The target is a histidine kinase from Winogradskyella, possibly a single domain of the protein.

Target sequence: MAHLKNSGVIAKNGLLPAVEKLAKNASGINGLEFEVQSFGLDQRLDNSLEISIFRIIQELVTNIIKHAKATQGTIHITNHSDNLNIMVEDNGVGFNPKQLSKTKPGMGITSIDKRVESLDGKFTIESEISKGTTVIIDLPL

Starting minibinder sequence: MSEEDEKELNFQEYLFKKYVKIYRIEHGLPYDENGKPLKNITEEHLEEVYKEHFSFLKDKPEISKELLKRVAEEEFQ

Folding the sequences together gives this model.
């Protein structure tokens, strides 16, 4: 039911206000502060796409809250007309990406990767122990 | 260049540097134990990264030129 209420907010106000609300709600949890930055989101995307993107960002933010022990998180969304770029970054504990399946099996990375793939997108993850994690998603529009 | 254009360029530069790090790993361009590159990336390598991830900027040649210049300055010095 909570996810359906977010769908209505996205339909009315678009993706960016929903992402800003998500970031605000996540801020303050264990000292974590989120920033949201965007370019080109004054144009609306297809509503089903906006919902799919929100779910991806929501899962990434949940991973930061649950696992990163971060003090800073950043969400960047850039709409370039032919491409949507999403970056979600934290300054938390990080991990060794060569050992991802062994080290972080509960983070839902595989399901996020498959969801991005279903949108014909690219999912890229960069992480280093004690340096934090950066997720980059490129979606064709 | 507006403040908004400069802000976006700074983000694109940050993102480009992330992709260069990944490109180095994928193409056997090693780092030493301190994280310093042992081999120079070439302008052709930077162009490959640009074409793969930043081709949407090709209609904005002043921004593209400045982005490549900033990344090259970081990688070649």
């Amino acid at each position: 039911m909570a996810h359906l209420k977010n769908s209505g907010v996205i339909a009315k106000n678009g993706l960016l206000p929903a992402v800003e609300k998500l970031a605000k709600n996540a801020s303050g949890i264990n000292g974590l502060e989120f920033e949201v930055q965007s370019f080109g989101l004054d144009q609306r995307l297809d509503n089903s796409l906006e919902i799919s993107i929100f779910r991806i960002i929501q899962e990434l933010v949940t991973n930061i809250i649950k696992h990163a022990k971060a003090t800073q998180g950043t969400i960047h969304i850039t709409n370039h007309s032919d491409n949507l770029n999403i970056m979600v970054e934290d300054n938390g504990v990080g991990f060794n990406p060569k050992q991802l399946s062994k080290t972080k099996p509960g983070m839902g990375i595989t399901s996020i990767d498959k969801r991005v793939e279903s949108l014909d997108g690219k999912f890229t993850i960069e992480s280093e122990i004690s340096k934090g994690t950066t997720v980059i998603i490129d979606l064709p529009l | 260049m507006s403040e908004e254009d400069e802000k976006e360029l700074n983000f694109q530069e940050y993102l480009f540097k992330k992709y260069v790090k990944i490109y180095r790993i994928e193409h056997g361009l090693p780092y030493d134990e301190n994280g310093k590159p042992l081999k120079n990336i070439t302008e052709e390598h930077l162009e490959e990264v640009y074409k793969e991830h930043f081709s949407f900027l090709k209609d904005k040649p002043e921004i593209s030129k400045e982005l490549l210049k900033r990344v090259a300055e970081e990688e070649f010095q």

All structures and binding outcomes described here were predicted by computation rather than measured.

The first variant put alanine in place of the binder's Phe11 and glutamate in place of its Lys21. Phe11 had packed against the target's His76 and Met87, while Lys21 had formed salt bridges with the target's Glu126 and Glu128. What these edits did to predicted binding was weaken it, and the starting design remained the current lead. No reliable bound pose emerged. Alanine removes an aromatic ring and glutamate brings negative charge to an acidic patch, so either could have been responsible.

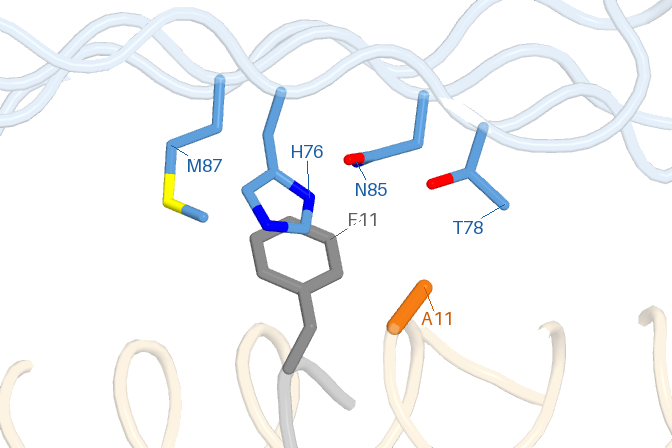
Alanine in place of binder Phe11 near target His76, Thr78, Asn85 and Met87, with the old side chain gray, the new one orange and target residues blue. These views use one predicted model apiece and draw its polar contacts as dashes; the text counts only contacts that most of the models share.

The next variant had serine in place of binder Lys21 and tryptophan in place of Glu52, which had formed a salt bridge from the second helix to the target's Lys122. When assessed, this binder was predicted to underperform the current lead, and it was dropped. Its position on the target was uncertain. Both edits removed a charge with an opposite partner across the interface, a plausible cost that could not be divided between them.

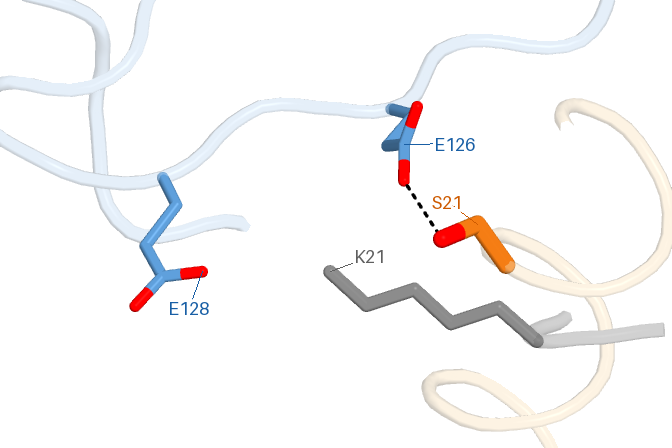
Serine in place of binder Lys21, beside target Glu126 and Glu128.

Arginine in place of Glu4 and lysine in place of Ile25 changed two positions on the binder's first helix that had no steady contact with the target. The pair was evaluated for its effect on binding, and the prediction was favorable, making this variant the current lead. Lys25 formed a salt bridge with the target's Glu126, while Arg4 only grazed the target's Phe39. Added positive charge probably suited this acidic surface, although neither edit was tested alone.

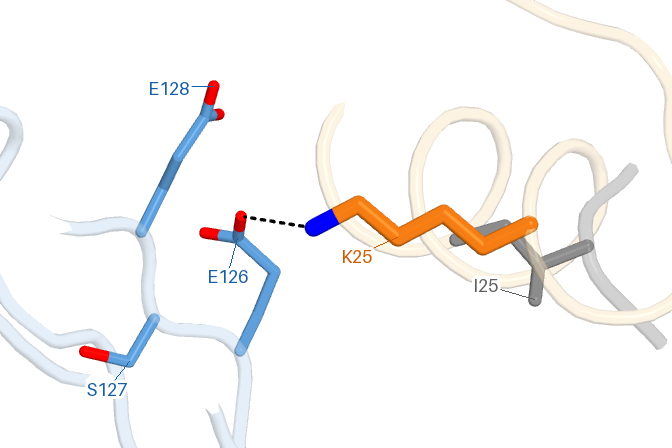
Lysine in place of binder Ile25, with target Glu126, Ser127 and Glu128.

Serine in place of binder Ile22 was then combined with threonine in place of Phe56. The isoleucine had rested against the target's Glu126, and the phenylalanine against its His80. In silico, the edits were expected to lower affinity sharply, so the current lead stood. The complex could not be modelled with confidence. Both replacements are smaller and more polar, and they may have left gaps where nonpolar side chains had covered the target.

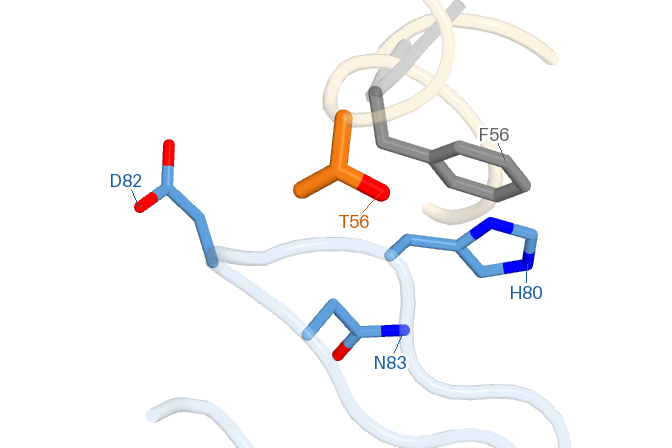
Threonine in place of binder Phe56, near target His80, Asp82 and Asn83.

Another variant carried isoleucine in place of Tyr14 and threonine in place of Leu15, both on the binder's first helix. Tyr14 had packed on the target's Met87 and Glu89 and hydrogen-bonded to the latter; Leu15 had packed on the target's Ile136. The predicted effect on binding was to strengthen it, and this became the current lead.

Ile14 made only light contact with Met87, and Thr15 hydrogen-bonded to the target's Asn85. Elsewhere, binder Arg4, Phe11 and Gln12 gained packing on target Phe39, Thr78 and His80, respectively. Binder Phe11 left Met87, Lys18 lost a hydrogen bond to target Thr134, and Lys21 stopped packing on target Glu126. This redistribution suggested that the smaller side chains let the helix settle differently on the target's strands, with neither edit separately credited.

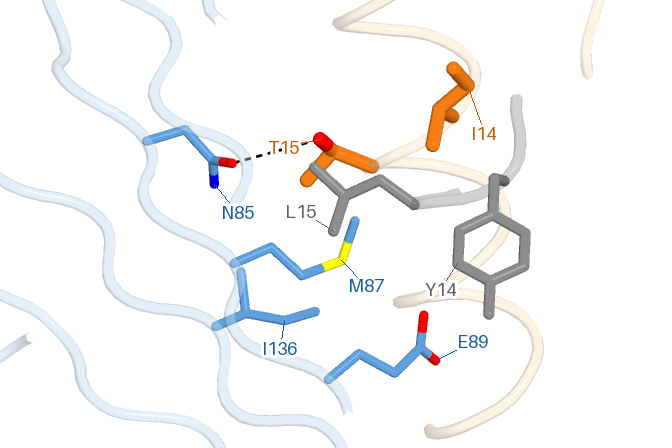
Isoleucine and threonine in place of binder Tyr14 and Leu15, with target Asn85, Met87, Glu89 and Ile136.

Next came aspartate in place of binder Glu8 and asparagine in place of Lys18. Glu8 had lain against the target's Phe39 and His80, with a hydrogen bond to the histidine. Lys18 had packed on the target's Met87 and paired with its Glu89. On assessment, the variant was predicted to fall far short of the current lead and was set aside. It had no dependable pose. Aspartate keeps the charge of glutamate but is a methylene shorter, and asparagine has neither the length nor the charge of lysine, so lost reach was a reasonable explanation.

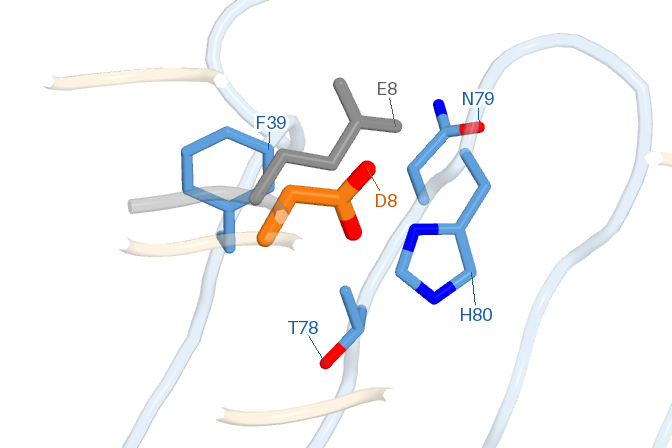
Aspartate in place of binder Glu8, near target Phe39, Thr78, Asn79 and His80.

Glutamine in place of Arg4 and serine in place of Lys25 revisited the two ends of the binder's contact helix. In the current lead, Arg4 packed on the target's Phe39 and formed a salt bridge with its Asp42, while Lys25 paired with target Glu126 and hydrogen-bonded to the backbone of Ser127. Evaluation for binding gave a strongly unfavorable prediction, and the edits were discarded. No convincing complex was found. Neutral side chains can make hydrogen bonds but not salt bridges, which suggested that at least one of these charges mattered.

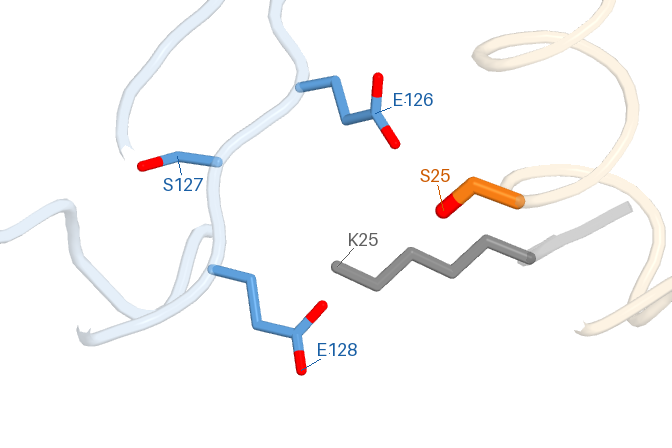
Serine in place of binder Lys25, with target Glu126, Ser127 and Glu128.

The same binder positions then received serine in place of Arg4 and isoleucine in place of Lys25, the partners of target Asp42 and Glu126. In silico, affinity was expected to drop steeply, and the current lead was kept. The binding pose was again unresolved. Isoleucine had occupied position 25 in the starting design, so the likelier problem was the loss of one or both charge pairs rather than an inability to fit it.

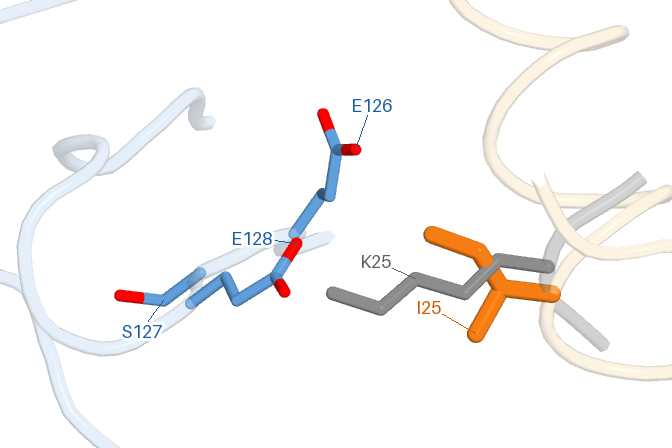
Isoleucine in place of binder Lys25, with target Glu126, Ser127 and Glu128.

Histidine in place of binder Arg4 was paired with tyrosine in place of Lys18. The old residues had packed on target Phe39 and Met87 and formed salt bridges with Asp42 and Glu89, respectively. What this did to modelled binding was weaken it greatly, leaving the current lead unchanged. The variant could not be placed reliably. Histidine is mostly uncharged at neutral pH and tyrosine is neutral, so their rings probably could not substitute for long, flexible, positive side chains.

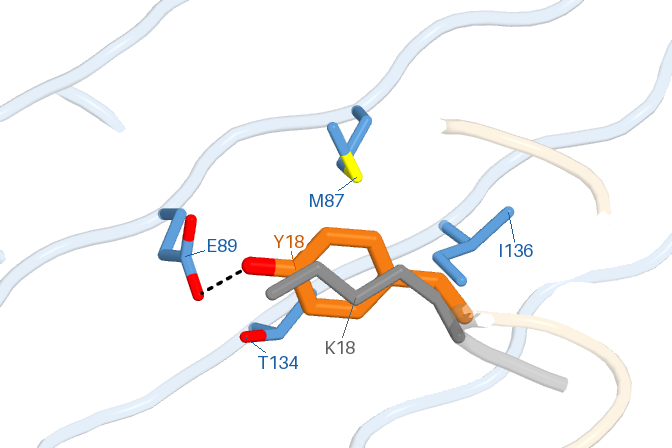
Tyrosine in place of binder Lys18, near target Met87, Glu89, Thr134 and Ile136.

The following variant used threonine in place of binder Glu8, which had contacted target Phe39 and His80, and methionine in place of Ile14, which had brushed target Met87. Once assessed, it was predicted to perform far below the current lead and was not retained. No trustworthy pose resulted. Like aspartate, threonine may have been too short to preserve the hydrogen bond to His80, though methionine could also have disturbed the seating of the helix.

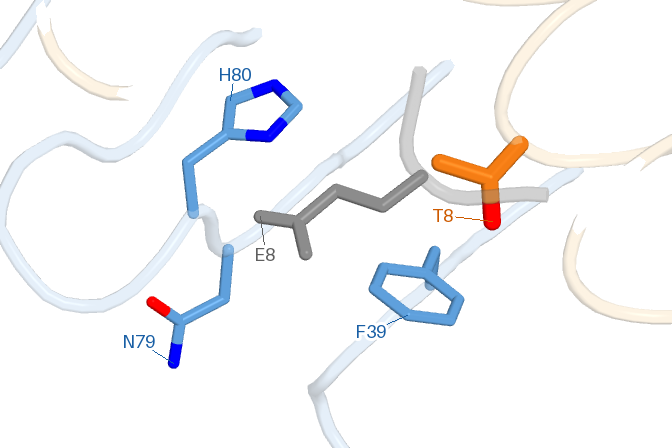
Threonine in place of binder Glu8, near target Phe39, Asn79 and His80.

Arginine in place of binder Lys7 came with glutamine in place of Phe56. Lys7 had packed against the target's Phe39, and Phe56 against its His80 and Asn83. When these edits were evaluated for binding, the computed verdict was strongly unfavorable, and the current lead stayed. The bound arrangement was uncertain. Arginine preserves positive charge, so losing the aromatic ring looked the likelier cause, but the bulkier tip of arginine could not be ruled out.

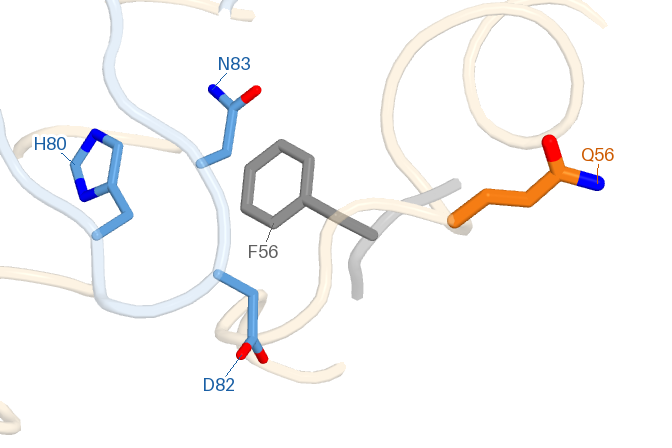
Glutamine in place of binder Phe56 near target His80, Asp82 and Asn83, with the variant laid onto the earlier design's pose.

Methionine in place of binder Ile22 and leucine in place of Phe56 kept both positions hydrophobic. Ile22 had touched target Glu126, and Phe56 had covered target His80 and Asn83. In silico, the pair was expected to reduce affinity substantially, and it was not carried forward.

Met22 spread across the target's Thr124, Glu126 and Ile136, but Leu56 merely skimmed the target's Asp82. Binder Thr15 gained packing on target Asn85, and binder Asp59 came close to the like-charged Asp82. Broader contact at position 22 thus did not ensure a better prediction. Together with the threonine and glutamine variants, this suggested that position 56 needed an aromatic ring rather than hydrophobicity alone, although it was never edited by itself.

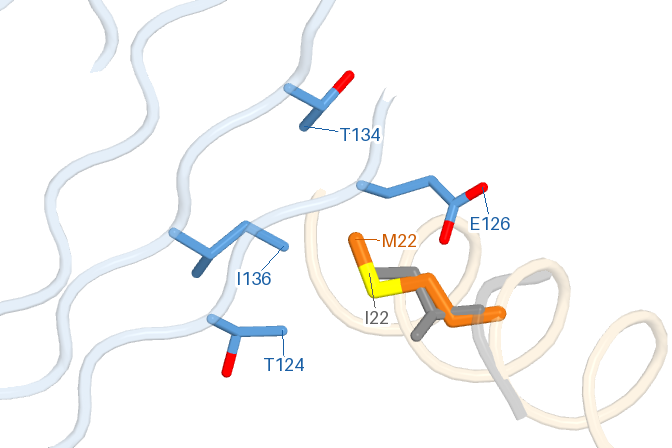
Methionine in place of binder Ile22, with target Thr124, Glu126, Thr134 and Ile136.

A single edit followed: alanine in place of Gln12, which had packed against the target's His80 from the binder's first helix. Its predicted effect was to strengthen binding greatly, and the variant became the current lead.

Ala12 retained only slight contact with His80, while binder Lys60 gained a hydrogen bond to that residue's backbone. The Thr15 packing and the approach of Asp59 to Asp82 seen in the preceding variant appeared here too, so they could hardly explain the difference. Trimming glutamine may have relieved crowding around His80, and alanine also favors helix formation. Whatever the mechanism, this gain belonged to one edit.

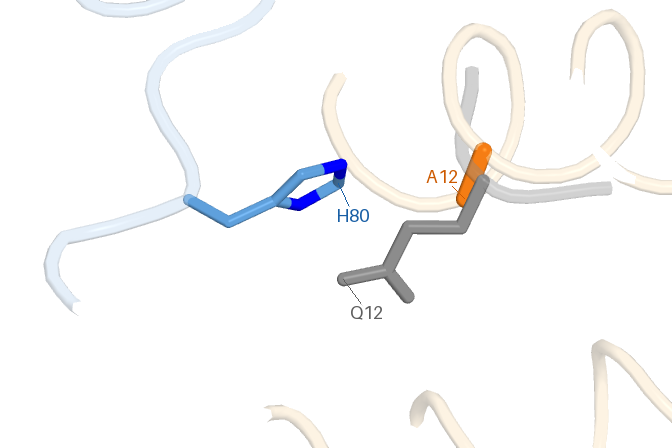
Alanine in place of binder Gln12, beside target His80.

Valine in place of Leu38 altered a binder loop residue with no steady target contact. The assessed binder was predicted to perform about like the current lead, which was retained. Val38 also stayed clear of the target, as might be expected for a conservative change outside the interface.

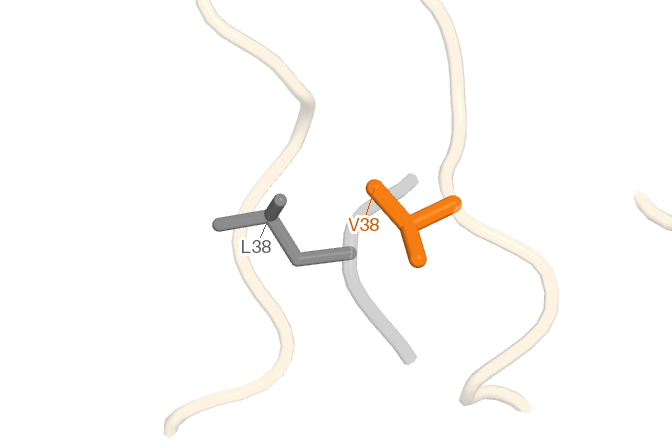
Valine in place of binder Leu38, with no target residue close enough to be drawn.

Glutamine in place of binder Phe54 was tested with lysine in place of Asp59. Phe54, on the second helix, had made no lasting target contact, whereas the loop residue Asp59 had sat near the target's Asp82. The pair was evaluated for binding, and the prediction was strongly unfavorable, so neither edit was kept. No well-defined pose emerged. The contacts did not explain this, since reversing the charge should have eased repulsion. Phe54 may have supported the binder's own fold, or Asp59 the shape of its loop.

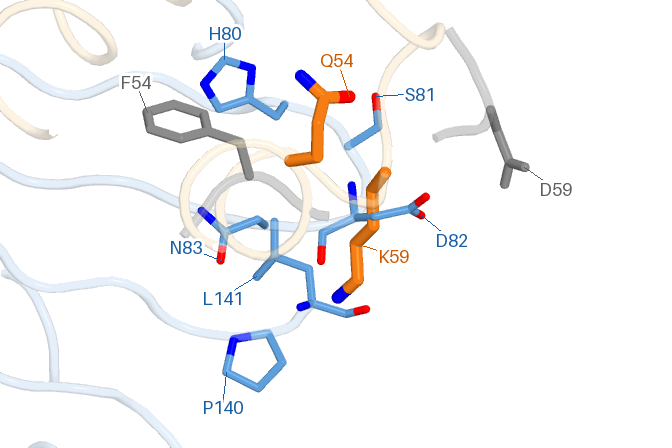
Lysine and glutamine in place of binder Asp59 and Phe54, laid onto the earlier design's pose, with target His80, Ser81, Asp82, Asn83, Pro140 and Leu141.

Lysine in place of Pro37 and leucine in place of Glu43 changed a loop position and a second-helix position of the binder, neither in steady contact with the target. In silico, these edits were expected to leave affinity about the same, and the current lead was kept. The new side chains likewise stayed off the target, which probably accounted for the tolerance.

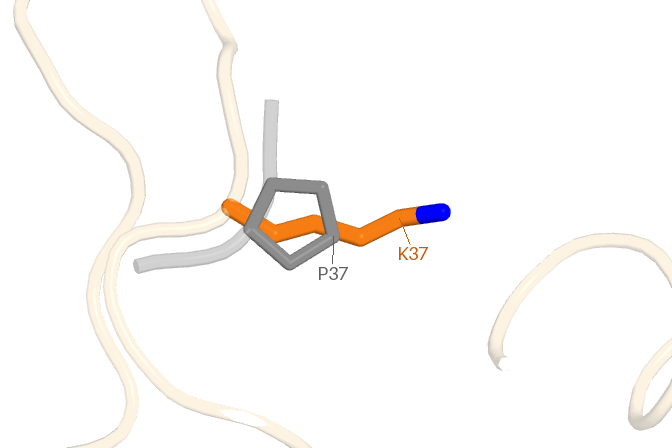
Lysine in place of binder Pro37, with no target residue near enough to be drawn.

The best design overall was therefore the variant that introduced Ala12, which also carried Arg4, Ile14, Thr15 and Lys25. It was predicted to bind far better than the starting design, with a confidently modelled interface.

Final minibinder sequence: MSERDEKELNFAEITFKKYVKIYRKEHGLPYDENGKPLKNITEEHLEEVYKEHFSFLKDKPEISKELLKRVAEEEFQ

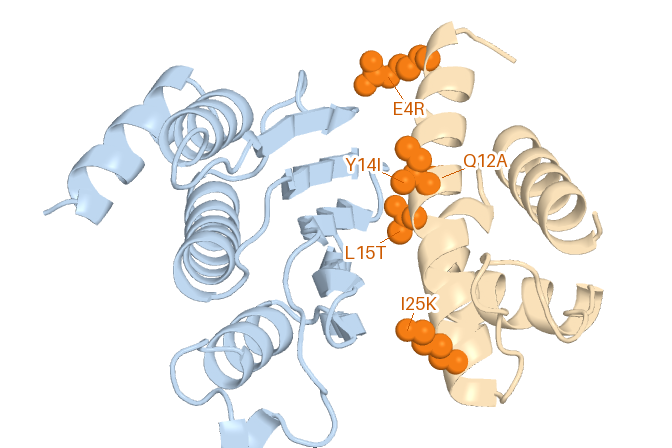
The whole final complex, with the target pale blue, the binder pale orange and side chains that differ from the start as orange spheres.

For this target, the predictions favored a helix laid across its strands, with long positive side chains facing acidic residues: binder Arg4 at target Asp42, Lys18 at Glu89, and Lys25 at Glu126 and Glu128. Binder Lys7, Glu8 and the aromatic Phe11 gathered around target Phe39, with the full length of Glu8 also reaching His80. Compact side chains suited the middle of the helix, most clearly Ala12, along with Ile14 on target His76 and Thr15 on Asn85. Further along, binder Tyr19 packed on target Thr124 and Ile136 and hydrogen-bonded to Asp138, while Ile22 rested on Glu126. Beyond that helix, the favored design paired binder Glu52 with target Lys122, laid the ring of Phe56 on His80 and Asn83, and hydrogen-bonded Lys60 to the His80 backbone.

The predictions argued against neutralizing the salt bridges, shortening binder Glu8, restoring glutamine at position 12, or removing the rings at positions 11 and 56, and they urged caution with Phe54 and Asp59. Apart from position 12, these warnings rested on paired edits, so they pointed to features worth preserving without establishing each residue's share.